# Antibody mutations against an NfeD-like C-terminal domain

The target was an NfeD-like C-terminal domain-containing protein from Actinomycetota, possibly one domain of a longer chain. The site was a largely acidic surface of strands and loops with a small hydrophobic patch.

Target sequence: MPEYTWDVHLPGEDLPHRVTTDYLVSEGEEIEIDGRGWLVESVDIEEGDETPVTGVVHVEPPREAA

Starting antibody Fv: VH: QVQLVQSGAEVKKPGSSVKVSCKASGGTFSTPIFSWVRQAPGQGLEWMGWILTHRGTTNYAQKFQGRVIITADESSNTAYMELNSLKSEDTAVYYCAKNEFILMPDGKYRDVNALAIWGQGTMVTVSS VL: DIVLTQTPLSLPVSLGDQASISCRSSQSLLRSRGSNALHWYLQKPGQSPKLLIYKASNRISGVPDRFSGSGSGTDFTLKISRVEAEDLGVYFCSQSFHRYPLTFGAGTKLELK

Structure prediction before any mutation:
Amino acid sequence: MPEYTWDVHLPGEDLPHRVTTDYLVSEGEEIEIDGRGWLVESVDIEEGDETPVTGVVHVEPPREAA
Amino acid sequence: QVQLVQSGAEVKKPGSSVKVSCKASGGTFSTPIFSWVRQAPGQGLEWMGWILTHRGTTNYAQKFQGRVIITADESSNTAYMELNSLKSEDTAVYYCAKNEFILMPDGKYRDVNALAIWGQGTMVTVSS
Amino acid sequence: DIVLTQTPLSLPVSLGDQASISCRSSQSLLRSRGSNALHWYLQKPGQSPKLLIYKASNRISGVPDRFSGSGSGTDFTLKISRVEAEDLGVYFCSQSFHRYPLTFGAGTKLELK
């Protein structure tokens, strides 16, 4: 059963939020962290067996519709 | 690398509906988003909509709102696009397409935020 | 919706020429971390589109280095330094800045004069 672990970096915060998903997170989707939605701006998957996470995600606040 | 295989060509009468399938197979890092893009003969590309299969969330281009239904069967890794109330203007090749993670020189796979993988296309002809 | 305007719509060339294709966006495509959500595709006759350049300037593996993308914000350019016969076809720019809708330019047909 695939399980993916991400270090998610919010703007202005030094420490990432660790998030687990059952799918590969992609750029352009929104994810929820602590009850708030965040726009995924970038996703990097670490190649190799020795990292504690699948990859690194950077997010931004969602853009409002015009 | 992911491969997308679409259902075969269809000939339809005006007023009817068509449902095109797109099966994804292969690949190590595949995103859960399928897009549908069409191209009328001699014309450019039109994005129709997408589905995020793990949540079933869909979004459609305004032009197709009310006529297009995009669905997915996650267990078979297959997306479907149904277009209703067909008109001759809907004669086109219909493509499914997906984003993909690309291996970079630094050893990381990066989401390119672009339609990296395309199906072979499905010709739909609408004629009397 | 973000509108992409490509120029020219038709670009006749001789083999060996340099070709330059412009894509102008109605809104900035620059993300806060410095990447641009602008991509280039080539569609050869009878084929599906193929991704050539992603995020303005990054070549997909297997794309020859005679292809280069540049620009930021609203103005983007695709250049081919020495056109070969296999480069002929229709080039589309596309943007993915918002979650949806994705949009395409009208296309630029690169053809022999």

Binding was never measured, and every structure and outcome here came from computational prediction. H: and L: mark the antibody's heavy and light chains, while unprefixed residues belong to the target. Numbering is sequential along each chain. Each round mutated the incumbent, the best design so far, and was compared with it.

## The rim and the CDR-H3 strand pairing

Round 1 paired H:H54R with L:R99N, and predicted binding stayed about the same. In CDR-H2, the arginine kept the histidine's contact with Y23 and added a salt bridge and a backbone hydrogen bond to D22. In CDR-L3, the asparagine gave up E30 but hydrogen-bonded to the G28 backbone. Gain and loss may have cancelled, and neither mutation was kept.

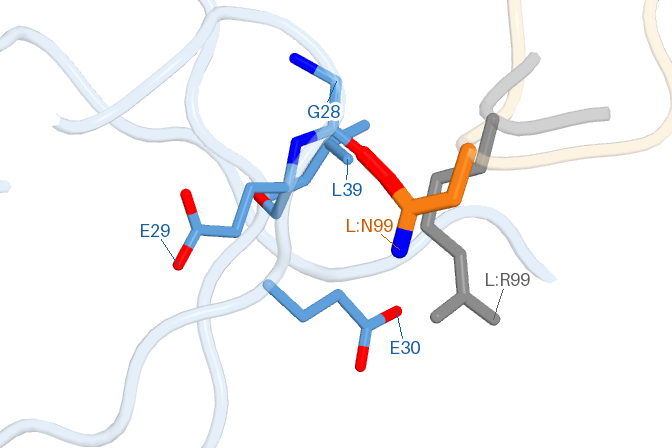
L:R99N near G28, E29, E30 and L39, with the old side chain gray, the new one orange and target residues blue. Only one of the repeated predictions is pictured each time, with dashes for its possible hydrogen bonds; the discussion ignores those that don't recur across predictions.

Round 2 combined H:L103F, H:Y109W and H:D111Y in CDR-H3 and was predicted to impair binding. H:L103 had made no steady contact, but H:Y109 and H:D111 had paired backbone to backbone with I45 and V43, and H:D111 had also hydrogen-bonded to the E27 backbone. The variant could not be placed reliably on the target. Bulkier rings may have disrupted that pairing, though no single mutation could be blamed.

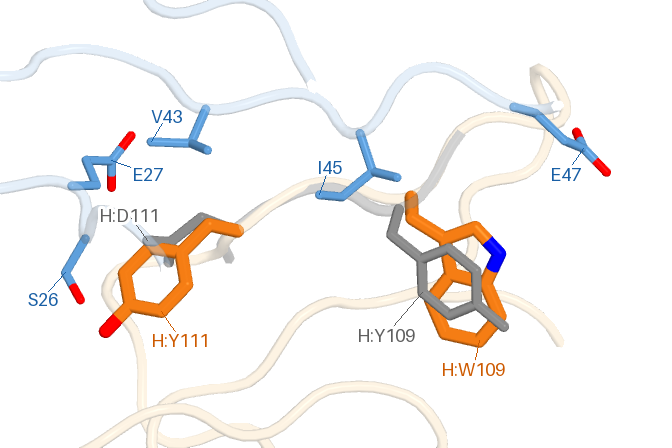
H:D111Y and H:Y109W beside S26, E27, V43, I45 and E47.

Round 3 introduced H:T28K and H:K108R, and the design was predicted to bind more tightly. In CDR-H1, a threonine with no steady partner became a lysine forming a salt bridge with E47. At H:108, the salt bridge moved from E46 to D44. Extra positive charge plausibly suited this acidic stretch, and both mutations entered the incumbent.

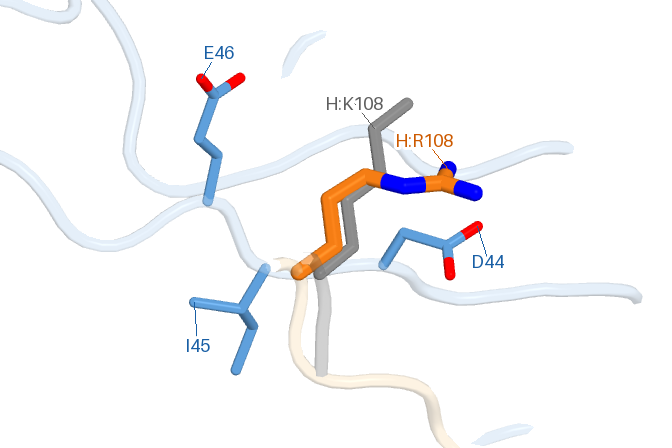
H:K108R alongside D44, I45 and E46.

## Around the S26–E29 turn

Round 4 made H:L52K, H:R55E and H:N113S, which together were predicted to improve binding. Unlike the leucine, H:K52 reached the target, hydrogen-bonding to the G28 backbone. H:55 went from grazing Y23 to holding a negative charge near E29, and the smaller H:S113 drew back from E27. The pose shifted, bringing H:I33 and H:W50 against G28. That closer fit may have outweighed the repulsion, and all three were carried forward.

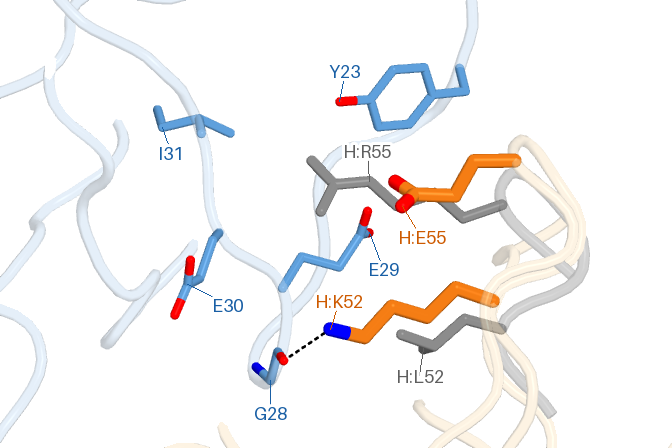
H:R55E and H:L52K near Y23, G28, E29, E30 and I31.

With H:D111E and H:S113N, round 5 was predicted to bind far more weakly. The glutamate preserved the backbone bonds and added a hydrogen bond to S26, but put its charge close to E27, which the asparagine also pressed against. H:I33, H:W50 and H:K52 all lost G28, suggesting that the longer side chains had crowded the turn.

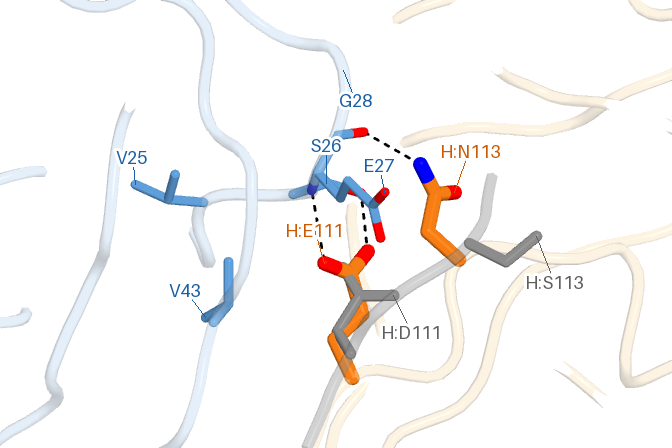
H:D111E and H:S113N around V25, S26, E27, G28 and V43.

Round 6 tried H:S30N with H:D111E and was predicted to impair binding. H:30 only brushed L24 with either side chain. The glutamate again reached S26 and E27, and the same G28 contacts disappeared, this time with H:S113 intact. The shorter aspartate therefore seemed the better fit.

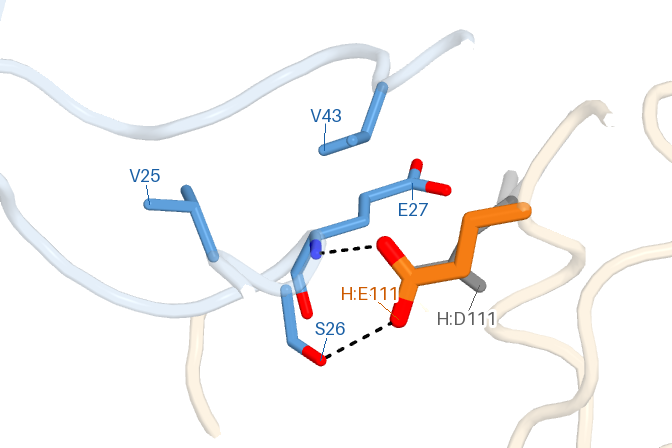
H:D111E next to V25, S26, E27 and V43.

## The light chain and the neighboring heavy loops

For round 7, the mutations were H:T57K, H:S113N and L:R99Y, and the prediction was weaker binding. H:57 stayed clear of the target, while H:N113 rested against E27. The tyrosine traded the arginine's salt bridge with E30 for contacts with E27, G28, L39 and E41 and a hydrogen bond to E60. The pose moved, and the heavy chain again let go of G28.

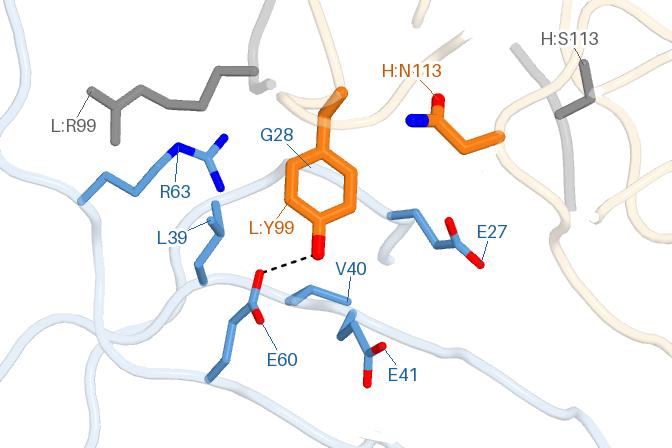
L:R99Y and H:S113N near E27, G28, L39, E41 and E60, with the old binder laid onto the new pose.

Round 8 brought in L:R33Y and L:F97L, with no clear change in predicted binding. The CDR-L1 tyrosine lost the arginine's salt bridge with E60, but lay against P11, E41, H58 and V59 and hydrogen-bonded to the H9 and L10 backbone. The leucine touched R63 as the phenylalanine had. Broader packing may have offset the lost charge, and the incumbent stayed.

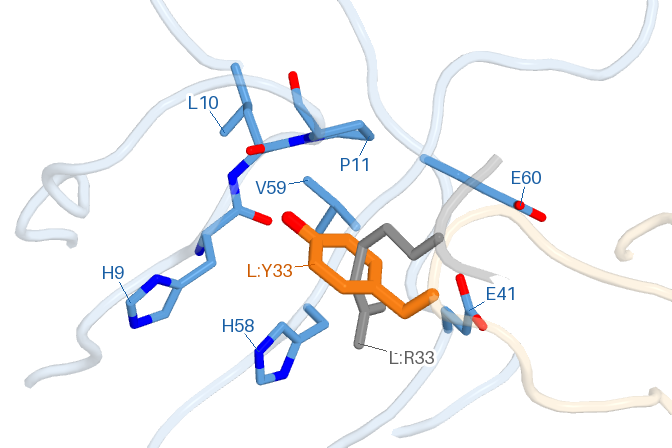
L:R33Y among H9, L10, P11, E41, H58, V59 and E60.

Round 9 tested H:S113N and L:R99Y alone, and the pair was predicted to impair binding. The asparagine hydrogen-bonded to E27, and the tyrosine left E30 for E27, G28, L39 and the V40 backbone. H:I33 and H:W50 lost their hold on the turn. H:S113N had now appeared in three weaker designs, which cast suspicion on it, although it was never tested alone.

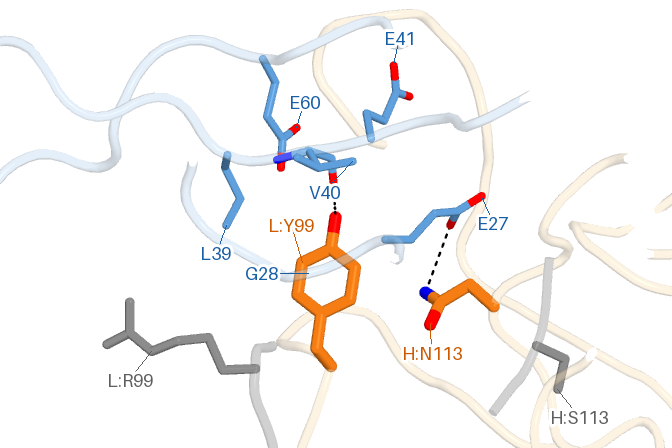
L:R99Y and H:S113N near E27, G28, L39 and V40, with the old binder laid onto the new pose.

Round 10 combined H:S30N and H:E55N and was predicted to bind more tightly. H:30 still only skimmed L24, while H:N55 made no steady contact and removed the negative charge beside E29. In a shifted pose, H:K52 formed a salt bridge with E29 and H:P32 settled against Y23 and L24. Relieved repulsion was the likelier explanation. H:I33 and H:W50 left G28 here too, so those contacts were apparently replaceable. Both mutations joined the incumbent.

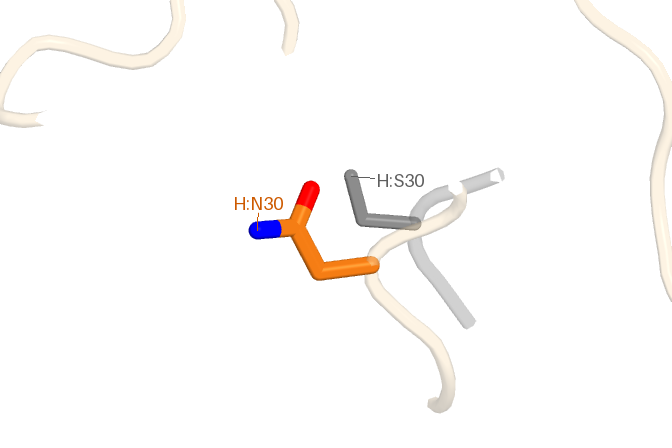
H:S30N, with no target residue close enough to be drawn.

In round 11, L:Q27V and L:R31H left predicted binding essentially unchanged. The valine reached A66, where the glutamine had lacked a partner. The histidine gave up salt bridges with E27 and E60, but hydrogen-bonded to E60 and lay against L39 and E41. The charge at L:31 seemed dispensable in this pairing, and neither mutation was adopted.

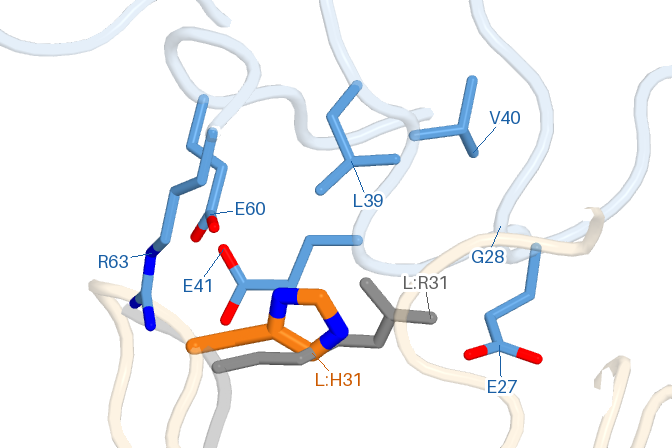
L:R31H facing E27, L39, E41, E60 and R63.

## The hydrophobic patch

Round 12 made H:F101L and L:F97Y, and weaker binding was predicted. H:F101 had spanned L24, V43 and I45, whereas leucine missed V43. The tyrosine kept L39 and R63 and added a hydrogen bond to R63, although L:L30 lost its own bond to that residue. Poorer coverage of the patch was a plausible cause.

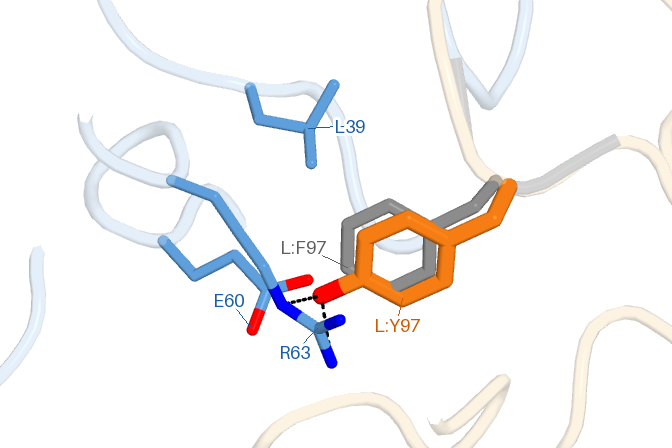
L:F97Y beside L39, E60 and R63.

Round 13 paired H:F101I with L:R33A and was predicted to impair binding severely. Isoleucine touched only I45. Alanine retained the backbone hydrogen bond to E41 but lost the arginine's side-chain contacts with E41 and H58. Both mutations removed packing, so their shares could not be separated, but the result again suggested that the patch needed a broad ring.

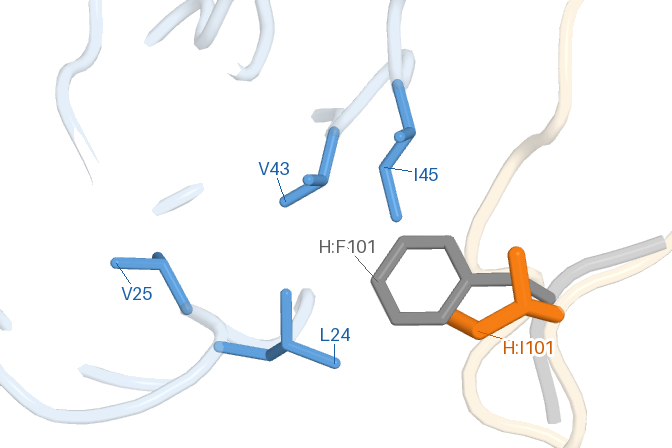
H:F101I against L24, V25, V43 and I45.

## The acidic flanks

Round 14 introduced H:N99L and L:R99L, and the design was predicted to bind about as tightly as the incumbent, which stayed. H:99 remained at the fringe of S26. At L:99, leucine lost the arginine's hydrogen bond to the E27 backbone but kept the backbone pairing with G28 and the contact with E29. In this pose, that position seemed to work largely through its main chain.

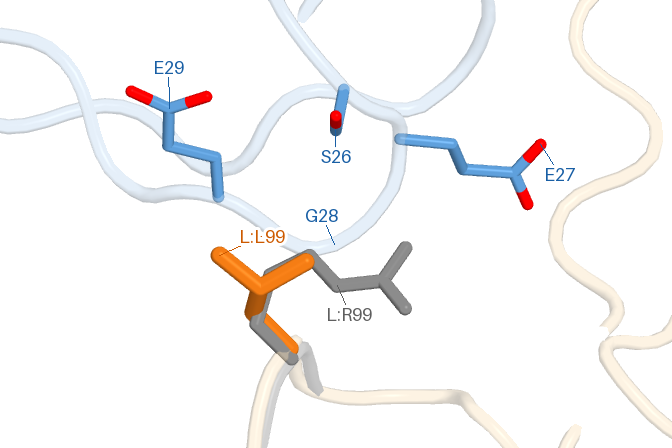
L:R99L near S26, E27, G28 and E29.

The round 15 mutations, H:N99F and L:K55R, were predicted to impair binding. H:99 went from grazing S26 to grazing E27. In CDR-L2, the arginine failed to reproduce the lysine's salt bridge with E27, despite having the same charge. The heavy chain regained G28, but lost the H:K52 salt bridge with E29 and the H:P32 contact with L24. Added bulk may have unseated the turn.

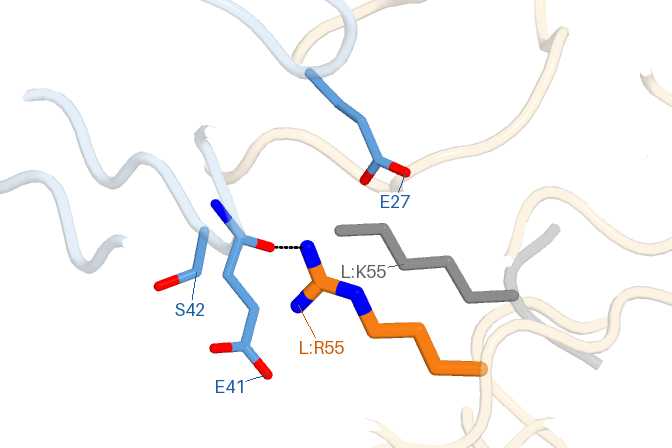
L:K55R near E27, E41 and S42.

Round 16 combined H:I102V, L:I60F and L:R99Y, with little effect on predicted binding. The first two positions stayed off the target. The tyrosine lost the backbone pairing with G28 but spread across E27, G28 and L39 to E41, and hydrogen-bonded to E60 as the pose shifted. Nothing was kept. Its tolerance here pointed further toward H:S113N in rounds 7 and 9, although the incumbent had since changed.

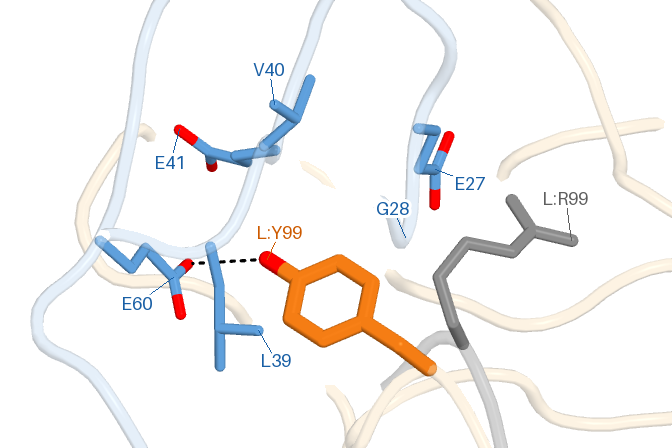
L:R99Y near E27, G28, L39, V40, E41 and E60, with the old binder laid onto the new pose.

Round 17 made H:R108Y and H:R110Y, and predicted binding held level, so the incumbent remained. H:Y108 kept the contact with E46 and added D44, while H:Y110 touched D44 without the former salt bridge. H:K28 switched its salt bridge from E47 to E50. Aromatic packing apparently could stand in for charge along this strand.

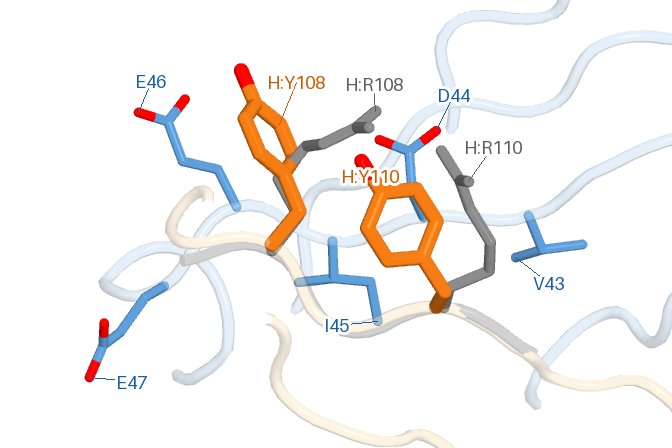
H:R108Y and H:R110Y along V43, D44, I45, E46 and E47.

## The interface as a whole

The best design came from round 10. It differed from the start by H:T28K, H:S30N, H:L52K, H:R55N, H:K108R and H:N113S, with the light chain unchanged. It was predicted to bind far more tightly than the start, with moderate confidence in the modelled interface.

Final sequence: VH: QVQLVQSGAEVKKPGSSVKVSCKASGGKFNTPIFSWVRQAPGQGLEWMGWIKTHNGTTNYAQKFQGRVIITADESSNTAYMELNSLKSEDTAVYYCAKNEFILMPDGRYRDVSALAIWGQGTMVTVSS VL: DIVLTQTPLSLPVSLGDQASISCRSSQSLLRSRGSNALHWYLQKPGQSPKLLIYKASNRISGVPDRFSGSGSGTDFTLKISRVEAEDLGVYFCSQSFHRYPLTFGAGTKLELK

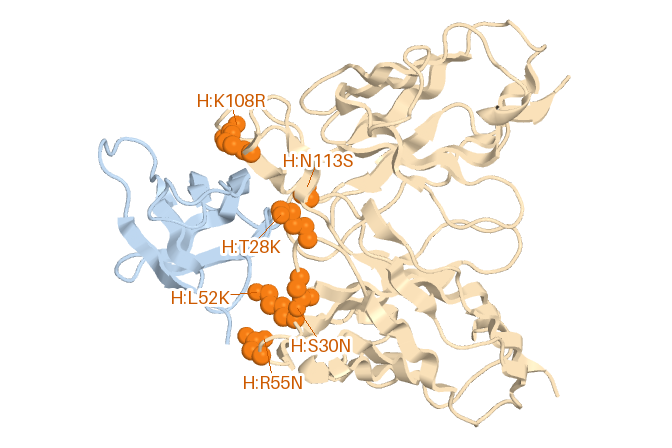
The whole final complex, with the target pale blue, the binder pale orange and side chains that differ from the start as orange spheres.

The predictions favored a CDR-H3 that paired its backbone with V43 and I45 through H:D111 and H:Y109, and covered L24, V43 and I45 with the ring of H:F101. H:F29 and H:P32 extended that hydrophobic cover. Around it, they favored lysines within reach of acids: H:K28 at E47, H:K52 at E29 and L:K55 at E27. Near the turn, the preferred side chains were short, with aspartate at H:111, serine at H:113 and a neutral asparagine at H:55.

L:33 appeared to need a large side chain, arginine or tyrosine, against E41 and H58. Positive charge looked optional at L:31, L:99, H:108 and H:110 when other contacts remained. Since mutations always came in groups, these preferences were inferences. On that basis, the predictions argued against shrinking H:F101, placing an acid beside E29, and adding bulk at H:111 or H:113, even when it brought a new hydrogen bond.